Side-chain swaps in a minibinder against STN1

The target is CST complex subunit STN1 from Bos taurus.

Target sequence: MESNSSQCEDETPSLLWGLDPVFLAFAKLYIRDILDLKESGQVQGVFFYNGHPIKQVDILGTVIGVREKDAFYSYGVDDSTGVINCICWKRLNNTKSSSATATPSARELSLTSQLKKLQETIAQRAKLEIGDIIRVRGHIRMFRGEREIHATTYYKVDDPVCNVQIARMLELPAIYRKVYDQPFHSPALKEDEALSNPGTLDLDSLTCLLSEKAKEFLVENRVQSFYQQELETVESLLSLANQPVIHSACSGQMGFKNDTTSRAIHSIFRNAVKLLQEEGLVFQKDGGFDNLFYVTREDKELHRKIHRIIQEECQKPNHVEKGCHFLHILACARLSLSPGLSEPVLQQVLQLLEDQSDIVSTTEKYYTAF

Starting minibinder sequence: MSIEEQIIRNLPEKYHHKMRVVFMVYADLAAAYLDPRERDEIRRKARRVVRRGFGDNPRIMRELLAFVDS

A model of the two together, with the target as the first chain:
Amino acid sequence: MESNSSQCEDETPSLLWGLDPVFLAFAKLYIRDILDLKESGQVQGVFFYNGHPIKQVDILGTVIGVREKDAFYSYGVDDSTGVINCICWKRLNNTKSSSATATPSARELSLTSQLKKLQETIAQRAKLEIGDIIRVRGHIRMFRGEREIHATTYYKVDDPVCNVQIARMLELPAIYRKVYDQPFHSPALKEDEALSNPGTLDLDSLTCLLSEKAKEFLVENRVQSFYQQELETVESLLSLANQPVIHSACSGQMGFKNDTTSRAIHSIFRNAVKLLQEEGLVFQKDGGFDNLFYVTREDKELHRKIHRIIQEECQKPNHVEKGCHFLHILACARLSLSPGLSEPVLQQVLQLLEDQSDIVSTTEKYYTAF
Amino acid sequence: MSIEEQIIRNLPEKYHHKMRVVFMVYADLAAAYLDPRERDEIRRKARRVVRRGFGDNPRIMRELLAFVDS
């Protein structure tokens, strides 16, 4: 009786879906699961896997059917778990050249004519045939009672030695185990439970929450550097760190364990800052004070030095065609800037430089500059 | 030899890397990316790349802007 009514109540409210990283990303799923997802009662076109809201998916498979329409291709995609139709829109413009205005001349080798030939060549390469491997990112839609994917992007995968396909086969089970098969815990749902069961946070949950609130504080205040003890003086963070913590190791314990000393507060803050450090959001300089941290995205000198490394390395013969691999940039930065520079820190700097259009990602993990 | 490399060989060497960057970004744009918002973002990126890379040669820059806008 109440199960269908409680499905809407069990379903995370739509206002909170933006807090789930699964919802924000193109979820890598098996086609079988995409076909079997339960559609949301709140918003058409959103589905759920184990409490995670899903609106957009990323699939990889073999083209087993092709139908061409005026504006799009319909590809049947088979990933060995199922088959789903993918609606893949053609380029916006008809590739008609203005041949009447582009009469061949002594400038037949002009850049304009060569670029038009390139456009035609790229358009021809974009069509897929049966047997091709396709990657599709798109939204799940219903058509005549069947699910299909409306692609936002799609492309043929050139994978003669099956590296991409094998990588997907290894990657998906791990993502399912670590992410999709773990229930999403909405902060609002935890907030309702906290009102019902005050002081129920465990230490790991408190540390993660403190880490998130510290990140928000650093961003809102444009902090360039800080001592851990400075964060301990911030009222909103300190009040969070003072919450009672439930010890999971105690059997039969009837009460909450009270933290009574500044030593416990130091420990929680240290662990919260450690999480930020592991994400690359903060770092310590070599030879600096133990408790002094720098905010990665606010350190302009670091950004400039990394950008210069990429500019100089991309002009070398080995890197002219693809640009520099992430690990090469990291090695150069460790030699010339800081031996202790971490991968997460470099990743944050590269993302920032790309957001500012100072570098461009060419292929996975390759970067180039102007 | 690919058409990309044929085009690149016909340019002064100082533009070779820059042109490869333009072609890589154009390949992302040409991958039939159909969400108007995301396509506009990729086109904006392509325009910035062209203007930053070829600002010293207005003729080539104009032709590349037309290329990425088409």

All structures and outcomes here are computational predictions about the binding interface, not measurements.

The first mutant changes the binder's Ile3 to Glu, Tyr33 to Ile and Glu38 to Lys, and its predicted binding strength shrinks. Ile3, in helix 1, rests against the target's Lys117, Leu118 and Thr121, while binder residues Tyr33 and Glu38 only graze the surface. The mutant cannot be placed reliably, but putting a charge against a leucine is a plausible cost. The starting design remains the baseline.

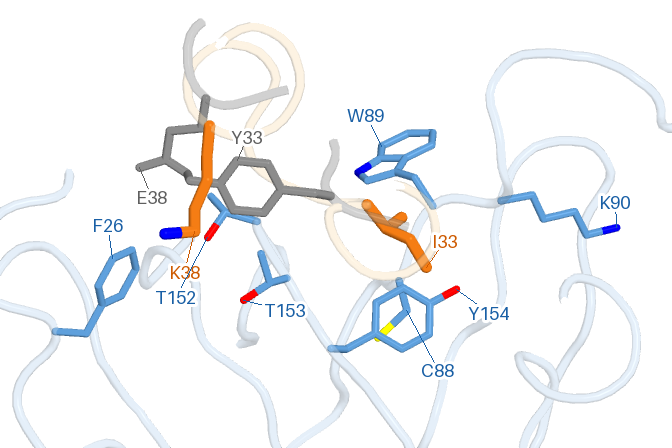
Tyr33 to Ile and Glu38 to Lys, overlaid on the earlier pose, with old side chains in gray, new ones in orange and target residues, including Phe26, Trp89 and Thr152, in blue. Only one of the repeated predictions is pictured each time, with dashes for its possible hydrogen bonds; the text counts only contacts that most of the models share.

Per the model, swapping Ile7 to Met, Arg39 to Lys and Glu63 to Asp probably lowers affinity. In the baseline, Ile7 lies against target Gln114 and Leu118, and Glu63 in helix 4 hydrogen-bonds to target Thr112. No dependable pose emerges even though each swap keeps its chemical class, which suggests that shape and reach matter.

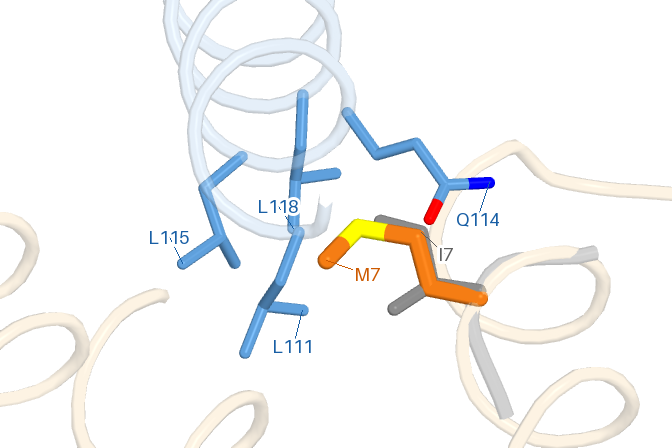
Ile7 to Met, overlaid on the earlier pose beside target Leu111, Gln114, Leu115 and Leu118.

When Ala31 to Glu and Glu63 to Met enter the baseline, predicted binding declines. The new contacts are uncertain, but methionine cannot reproduce the glutamate's hydrogen bond to target Thr112. The other swap puts bulk and charge where a small helix 2 residue brushes target Tyr154, so either could be responsible.

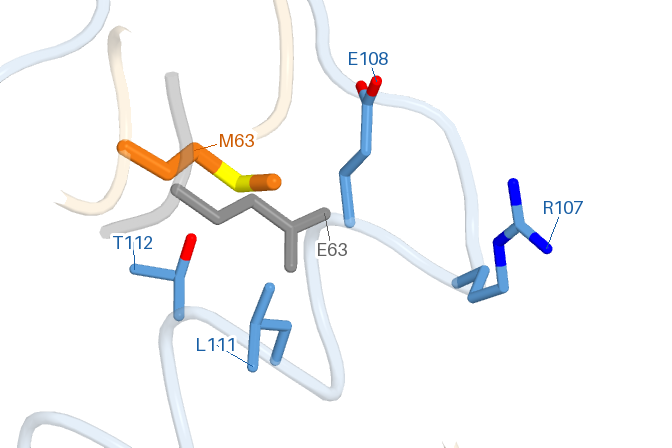
Glu63 to Met, with target Arg107, Glu108, Leu111 and Thr112.

Against the baseline, Gln6 to Glu with Phe23 to Tyr is predicted to make a poorer binder. Gln6 hardly reaches the target, whereas Phe23 in helix 2 nestles against target Leu115 and Leu118. Tyrosine's hydroxyl may be costly to bury among leucines, though there is no reliable pose to confirm it.

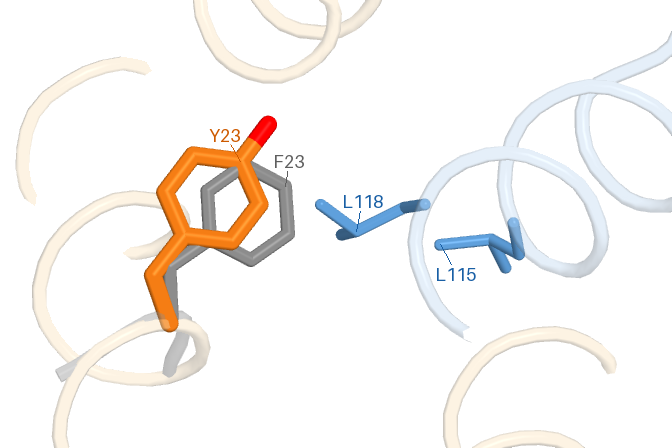
Phe23 to Tyr, with target Leu115 and Leu118.

In silico, the mutant carrying Ile7 to Ala and Lys45 to Tyr loses affinity relative to the baseline. Alanine removes most of the side chain that covers target Leu118, and tyrosine gives up the salt bridge from helix 3 to target Glu354. Either loss might explain why the binder finds no clear position.

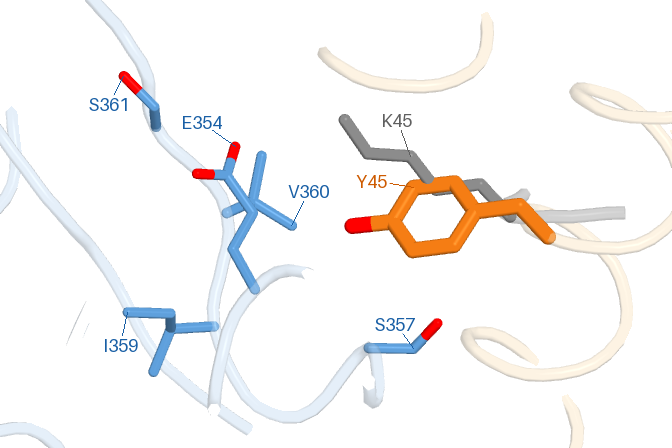
Lys45 to Tyr, with target Glu354, Ser357, Val360 and Ser361.

With Tyr26 to Asn, Lys45 to Glu and Phe67 to Tyr, computed binding strength falls. The original rings both lean on target Gln119, with Tyr26 also reaching target Ile122 and Phe67 target Leu115. The pose is unresolved, but the swaps make this face more polar and probably turn an attraction to target Glu354 into repulsion.

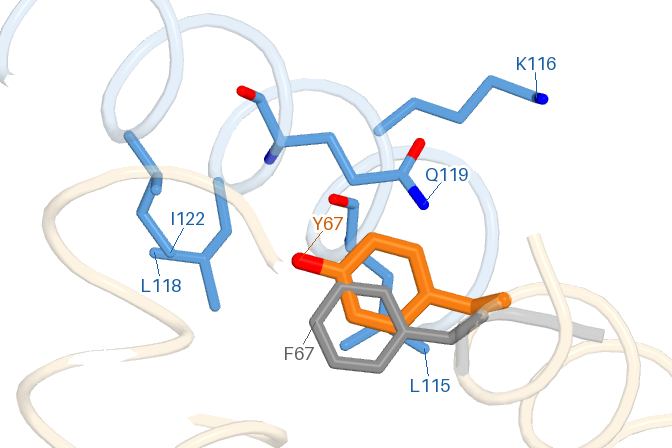
Phe67 to Tyr, overlaid on the earlier pose near target Leu115, Gln119 and Ile122.

The model suggests that Ile7 to Ser, His17 to Tyr and Val21 to Met together reduce affinity. Beforehand, His17 hydrogen-bonds to target Thr368 and the backbone of Ala369, and Val21 sits against target Val360 and Phe370. With no trustworthy new pose, crowding there is one guess, and the loss of Ile7's hydrophobic contact is another. The baseline is still the starting design.

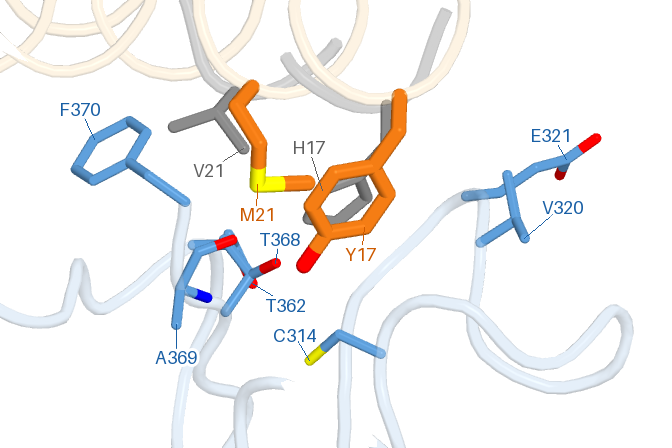
His17 to Tyr and Val21 to Met, overlaid on the earlier pose near target Thr368, Ala369 and Phe370.

When His17 to Arg and Val49 to Ala are introduced, predicted binding improves greatly. Arg17 keeps the hydrogen bond to the target's Ala369 backbone but drops the contact with Thr368, and the smaller Ala49 in helix 3 still touches target Phe370. Elsewhere, binder Asp28 gains a hydrogen bond to target Thr363, while the binder's Leu34 and Asp35 lose their packing. A flexible arginine and less bulk in helix 3 may let helix 2 settle more comfortably, although neither swap can take the credit alone. Both join the baseline.

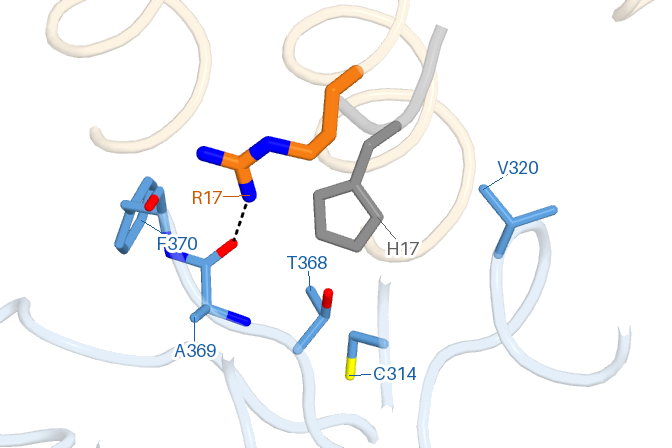
His17 to Arg, with target Cys314, Thr368, Ala369 and Phe370.

Against that baseline, Ile3 to Val with Ala27 to Lys is predicted to make a better binder. Valine holds on to target Lys117 and Leu118 but lets go of Thr121 in this pose. Lys27 lies against target Ile122, which alanine scarcely reaches, and binder Arg17 picks up a hydrogen bond to target Thr368. Lysine's long hydrocarbon stem may be worth the repulsion from nearby target Arg125. Both swaps carry forward.

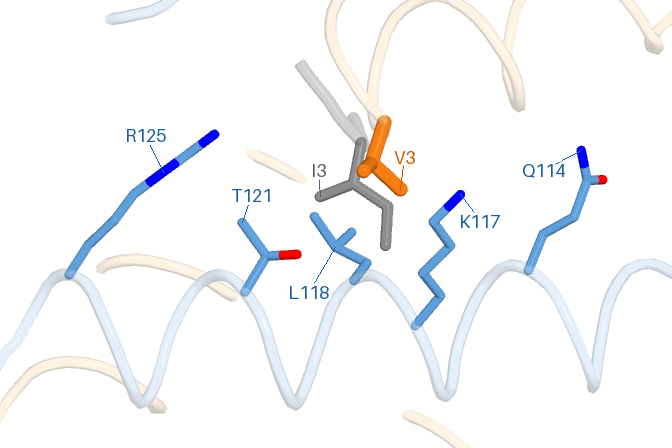
Ile3 to Val, with target Lys117, Leu118 and Thr121.

In silico, affinity drops far below the baseline with Arg17 to Glu, Arg20 to Ile and Tyr26 to His. Arg17 and Tyr26 supply hydrogen bonds in the baseline, and Arg20 rests on target Val320. The mutant has no convincing pose. Removing two positive charges and adding a negative one near target Glu321 could be unfavorable, as could a smaller ring against target Ile122.

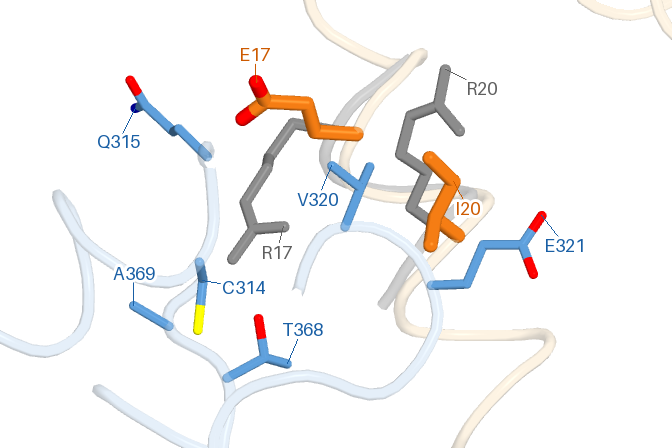
Arg17 to Glu and Arg20 to Ile, overlaid on the earlier pose near target Val320, Glu321, Thr368 and Ala369.

For the mutant with Lys18 to Gly and Leu34 to Asn, modelled binding strength grows. Lys18 has no consistent partner, and glycine only skims target Phe370. The clearer change is in the loop after helix 2, where Leu34's glancing touch gives way to Asn34 lying against target Thr152, with a hydrogen bond between their backbones. Binder Tyr33 also trades a bond to the target's Tyr154 backbone for one to that of Trp89. Asparagine may favor a loop shape that fits this surface. The pair enters the baseline.

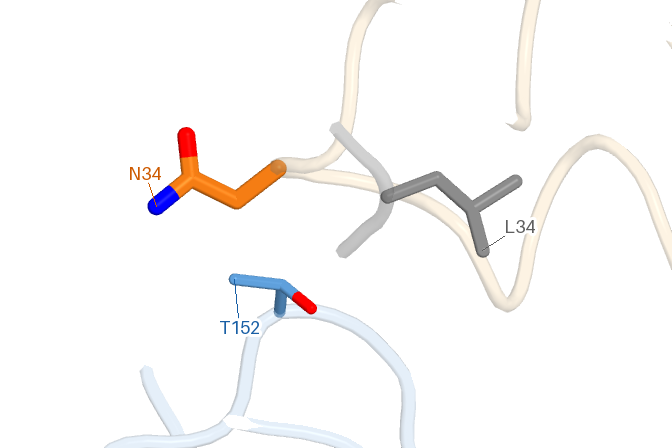
Leu34 to Asn beside target Thr152, with the old binder overlaid on the new pose.

Per the model, Val3 to Ile, Val21 to Ile and Met24 to Gln probably boost affinity. Both isoleucines keep the target partners their valines have in the current baseline: Lys117, Leu118 and Thr121 for position 3, and Val360, Thr368 and Phe370 for position 21. Gln24 retains only target Lys322 from methionine's contacts. Fuller hydrophobic packing may help, as may new backbone hydrogen bonds from binder Ala30 and Tyr33, but the contacts do not single out a cause. All three swaps are kept.

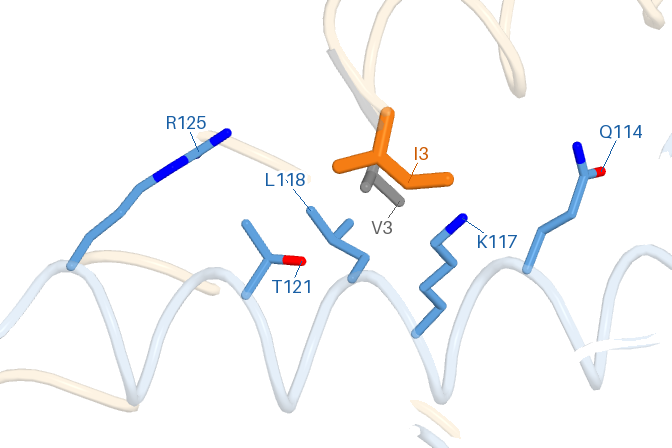
Val3 to Ile, with target Lys117, Leu118 and Thr121.

When Gln6 to Val and Glu63 to Ser go into this baseline, predicted binding declines sharply. Gln6 is peripheral, but Glu63 lies along target Leu111 and hydrogen-bonds to both the backbone and side chain of target Thr112. Serine is probably too short to do the same, although the mutant's placement is uncertain.

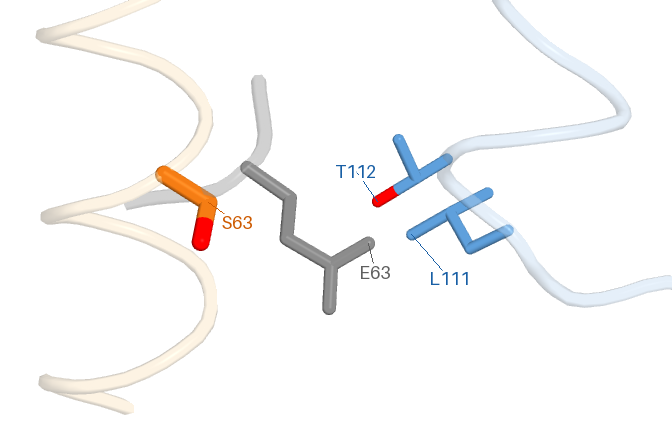
Glu63 to Ser, overlaid on the earlier pose beside target Leu111 and Thr112.

Swapping Tyr33 to Trp and Arg52 to Lys is predicted to leave a far poorer binder than the baseline. By now Tyr33 is surrounded by the target's Trp89, Arg91, Thr152 and Tyr154, and hydrogen-bonds to the target backbone at Trp89 and Ala151. Tryptophan is bulkier and lacks the hydroxyl, while lysine may cover target Phe370 less well than arginine does. No firm pose is available to separate these effects.

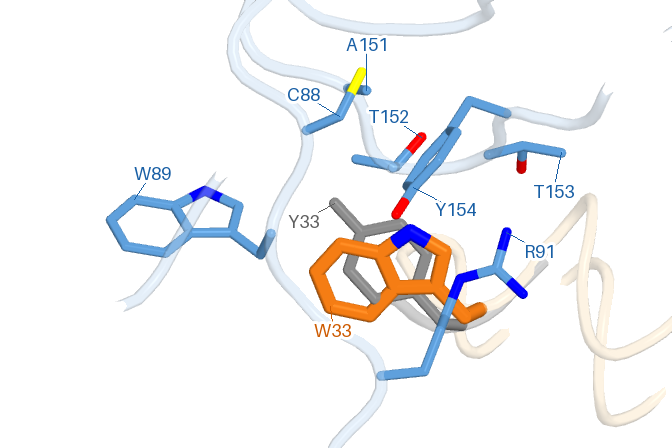
Tyr33 to Trp, overlaid on the earlier pose among target Trp89, Arg91, Ala151, Thr152 and Tyr154.

In silico, the mutant with Gly18 to Met and Ala31 to Leu has much lower affinity than the baseline. Met18 finds no lasting partner. Ala31 pairs its backbone with target Tyr154 and touches Tyr155, whereas Leu31 meets target Arg91, Ile122, Arg125 and Ala126. The binder shifts, losing Glu4's salt bridge to target Arg125 and Ile21's contacts with target Val360 and Phe370. The baseline pose seems to leave little room at position 31.

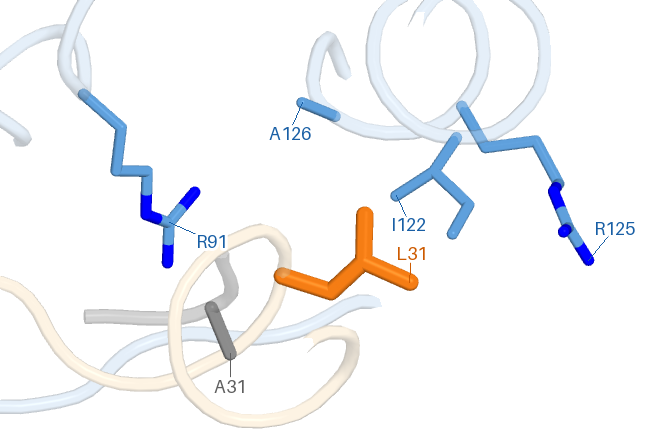
Ala31 to Leu near target Arg91, Ile122, Arg125 and Ala126, with the old binder overlaid on the new pose.

With Arg17 to Gln, Ala31 to Thr and Ala49 to Phe, expected binding strength shrinks dramatically. Gln17 touches target Val320 and Thr368 but loses the bond to Ala369, and Thr31 abandons target Tyr154 for Arg91 and Ala126. Phe49 presses against target Val360 and Phe370, yet the pose moves, parting binder Ile21 from Phe370 and breaking binder Glu4's salt bridge. Added bulk may be winning local contacts at the expense of the overall fit.

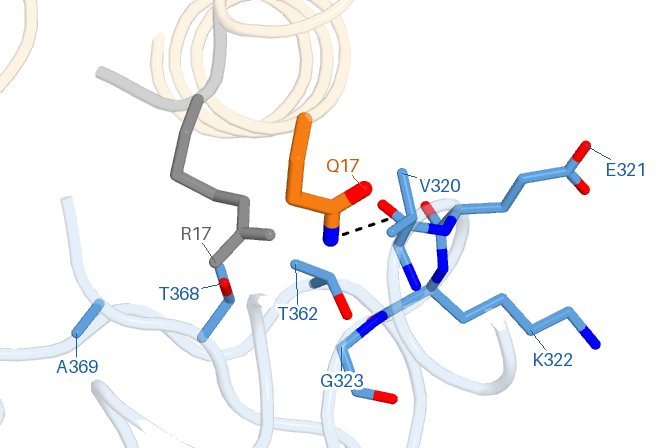
Arg17 to Gln, with target Val320, Glu321, Thr368 and Ala369.

According to the model, Ile7 to Asn, Asn34 to Ser and Glu38 to Gln probably lower affinity by a wide margin. In the baseline, Glu38 in helix 3 forms a salt bridge with target Arg137, which neutral glutamine cannot preserve. The other swaps put a polar group by target Leu118 and shorten the side chain against target Thr152. Any of these could contribute, and the new pose is too uncertain to say which.

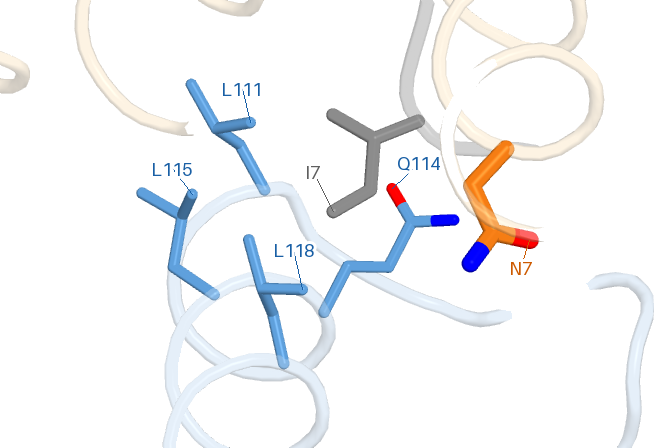
Ile7 to Asn, overlaid on the earlier pose beside target Leu111, Gln114, Leu115 and Leu118.

The best design overall carries His17 to Arg, Lys18 to Gly, Val21 to Ile, Met24 to Gln, Ala27 to Lys, Leu34 to Asn and Val49 to Ala, with position 3 back at isoleucine. It is predicted to bind far better than the start, and its interface is modelled with confidence.

Final sequence: MSIEEQIIRNLPEKYHRGMRIVFQVYKDLAAAYNDPRERDEIRRKARRAVRRGFGDNPRIMRELLAFVDS

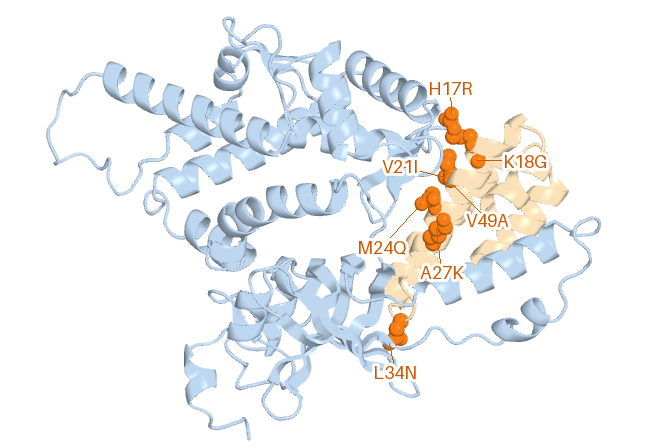
The whole final complex, with the target in pale blue, the binder in pale orange and side chains that differ from the start as orange spheres.

Every mutant combines several swaps, so the preferences of single positions are inferences. The predictions favor a hydrophobic face against the target helix running from Leu111 to Ile122. On the binder, that means isoleucine or valine at position 3, isoleucine at 7, leucine at 64 and the rings of Phe23, Tyr26 and Phe67, joined by the stem of Lys27. Binder Glu4 and Glu63 secure the edges at target Arg125 and Thr112.

Around the target's Val360 and Phe370, the favored binder has arginine at 17, a branched hydrophobe at 21, a small residue at 49 and lysine at 45 to meet target Glu354. Along the target strand from Ala151 to Tyr155, it has alanine at 31, tyrosine at 33 and asparagine at 34, all pairing backbone with backbone, and glutamate at 38 facing target Arg137.

The predictions disfavor combinations that add bulk at binder positions 31 or 49, put polar groups against the target's leucines, or remove the charges that form salt bridges. They also advise caution with similar-looking replacements for the binder's Ile7, Tyr33 and Glu63, where exact shape and reach appear to matter.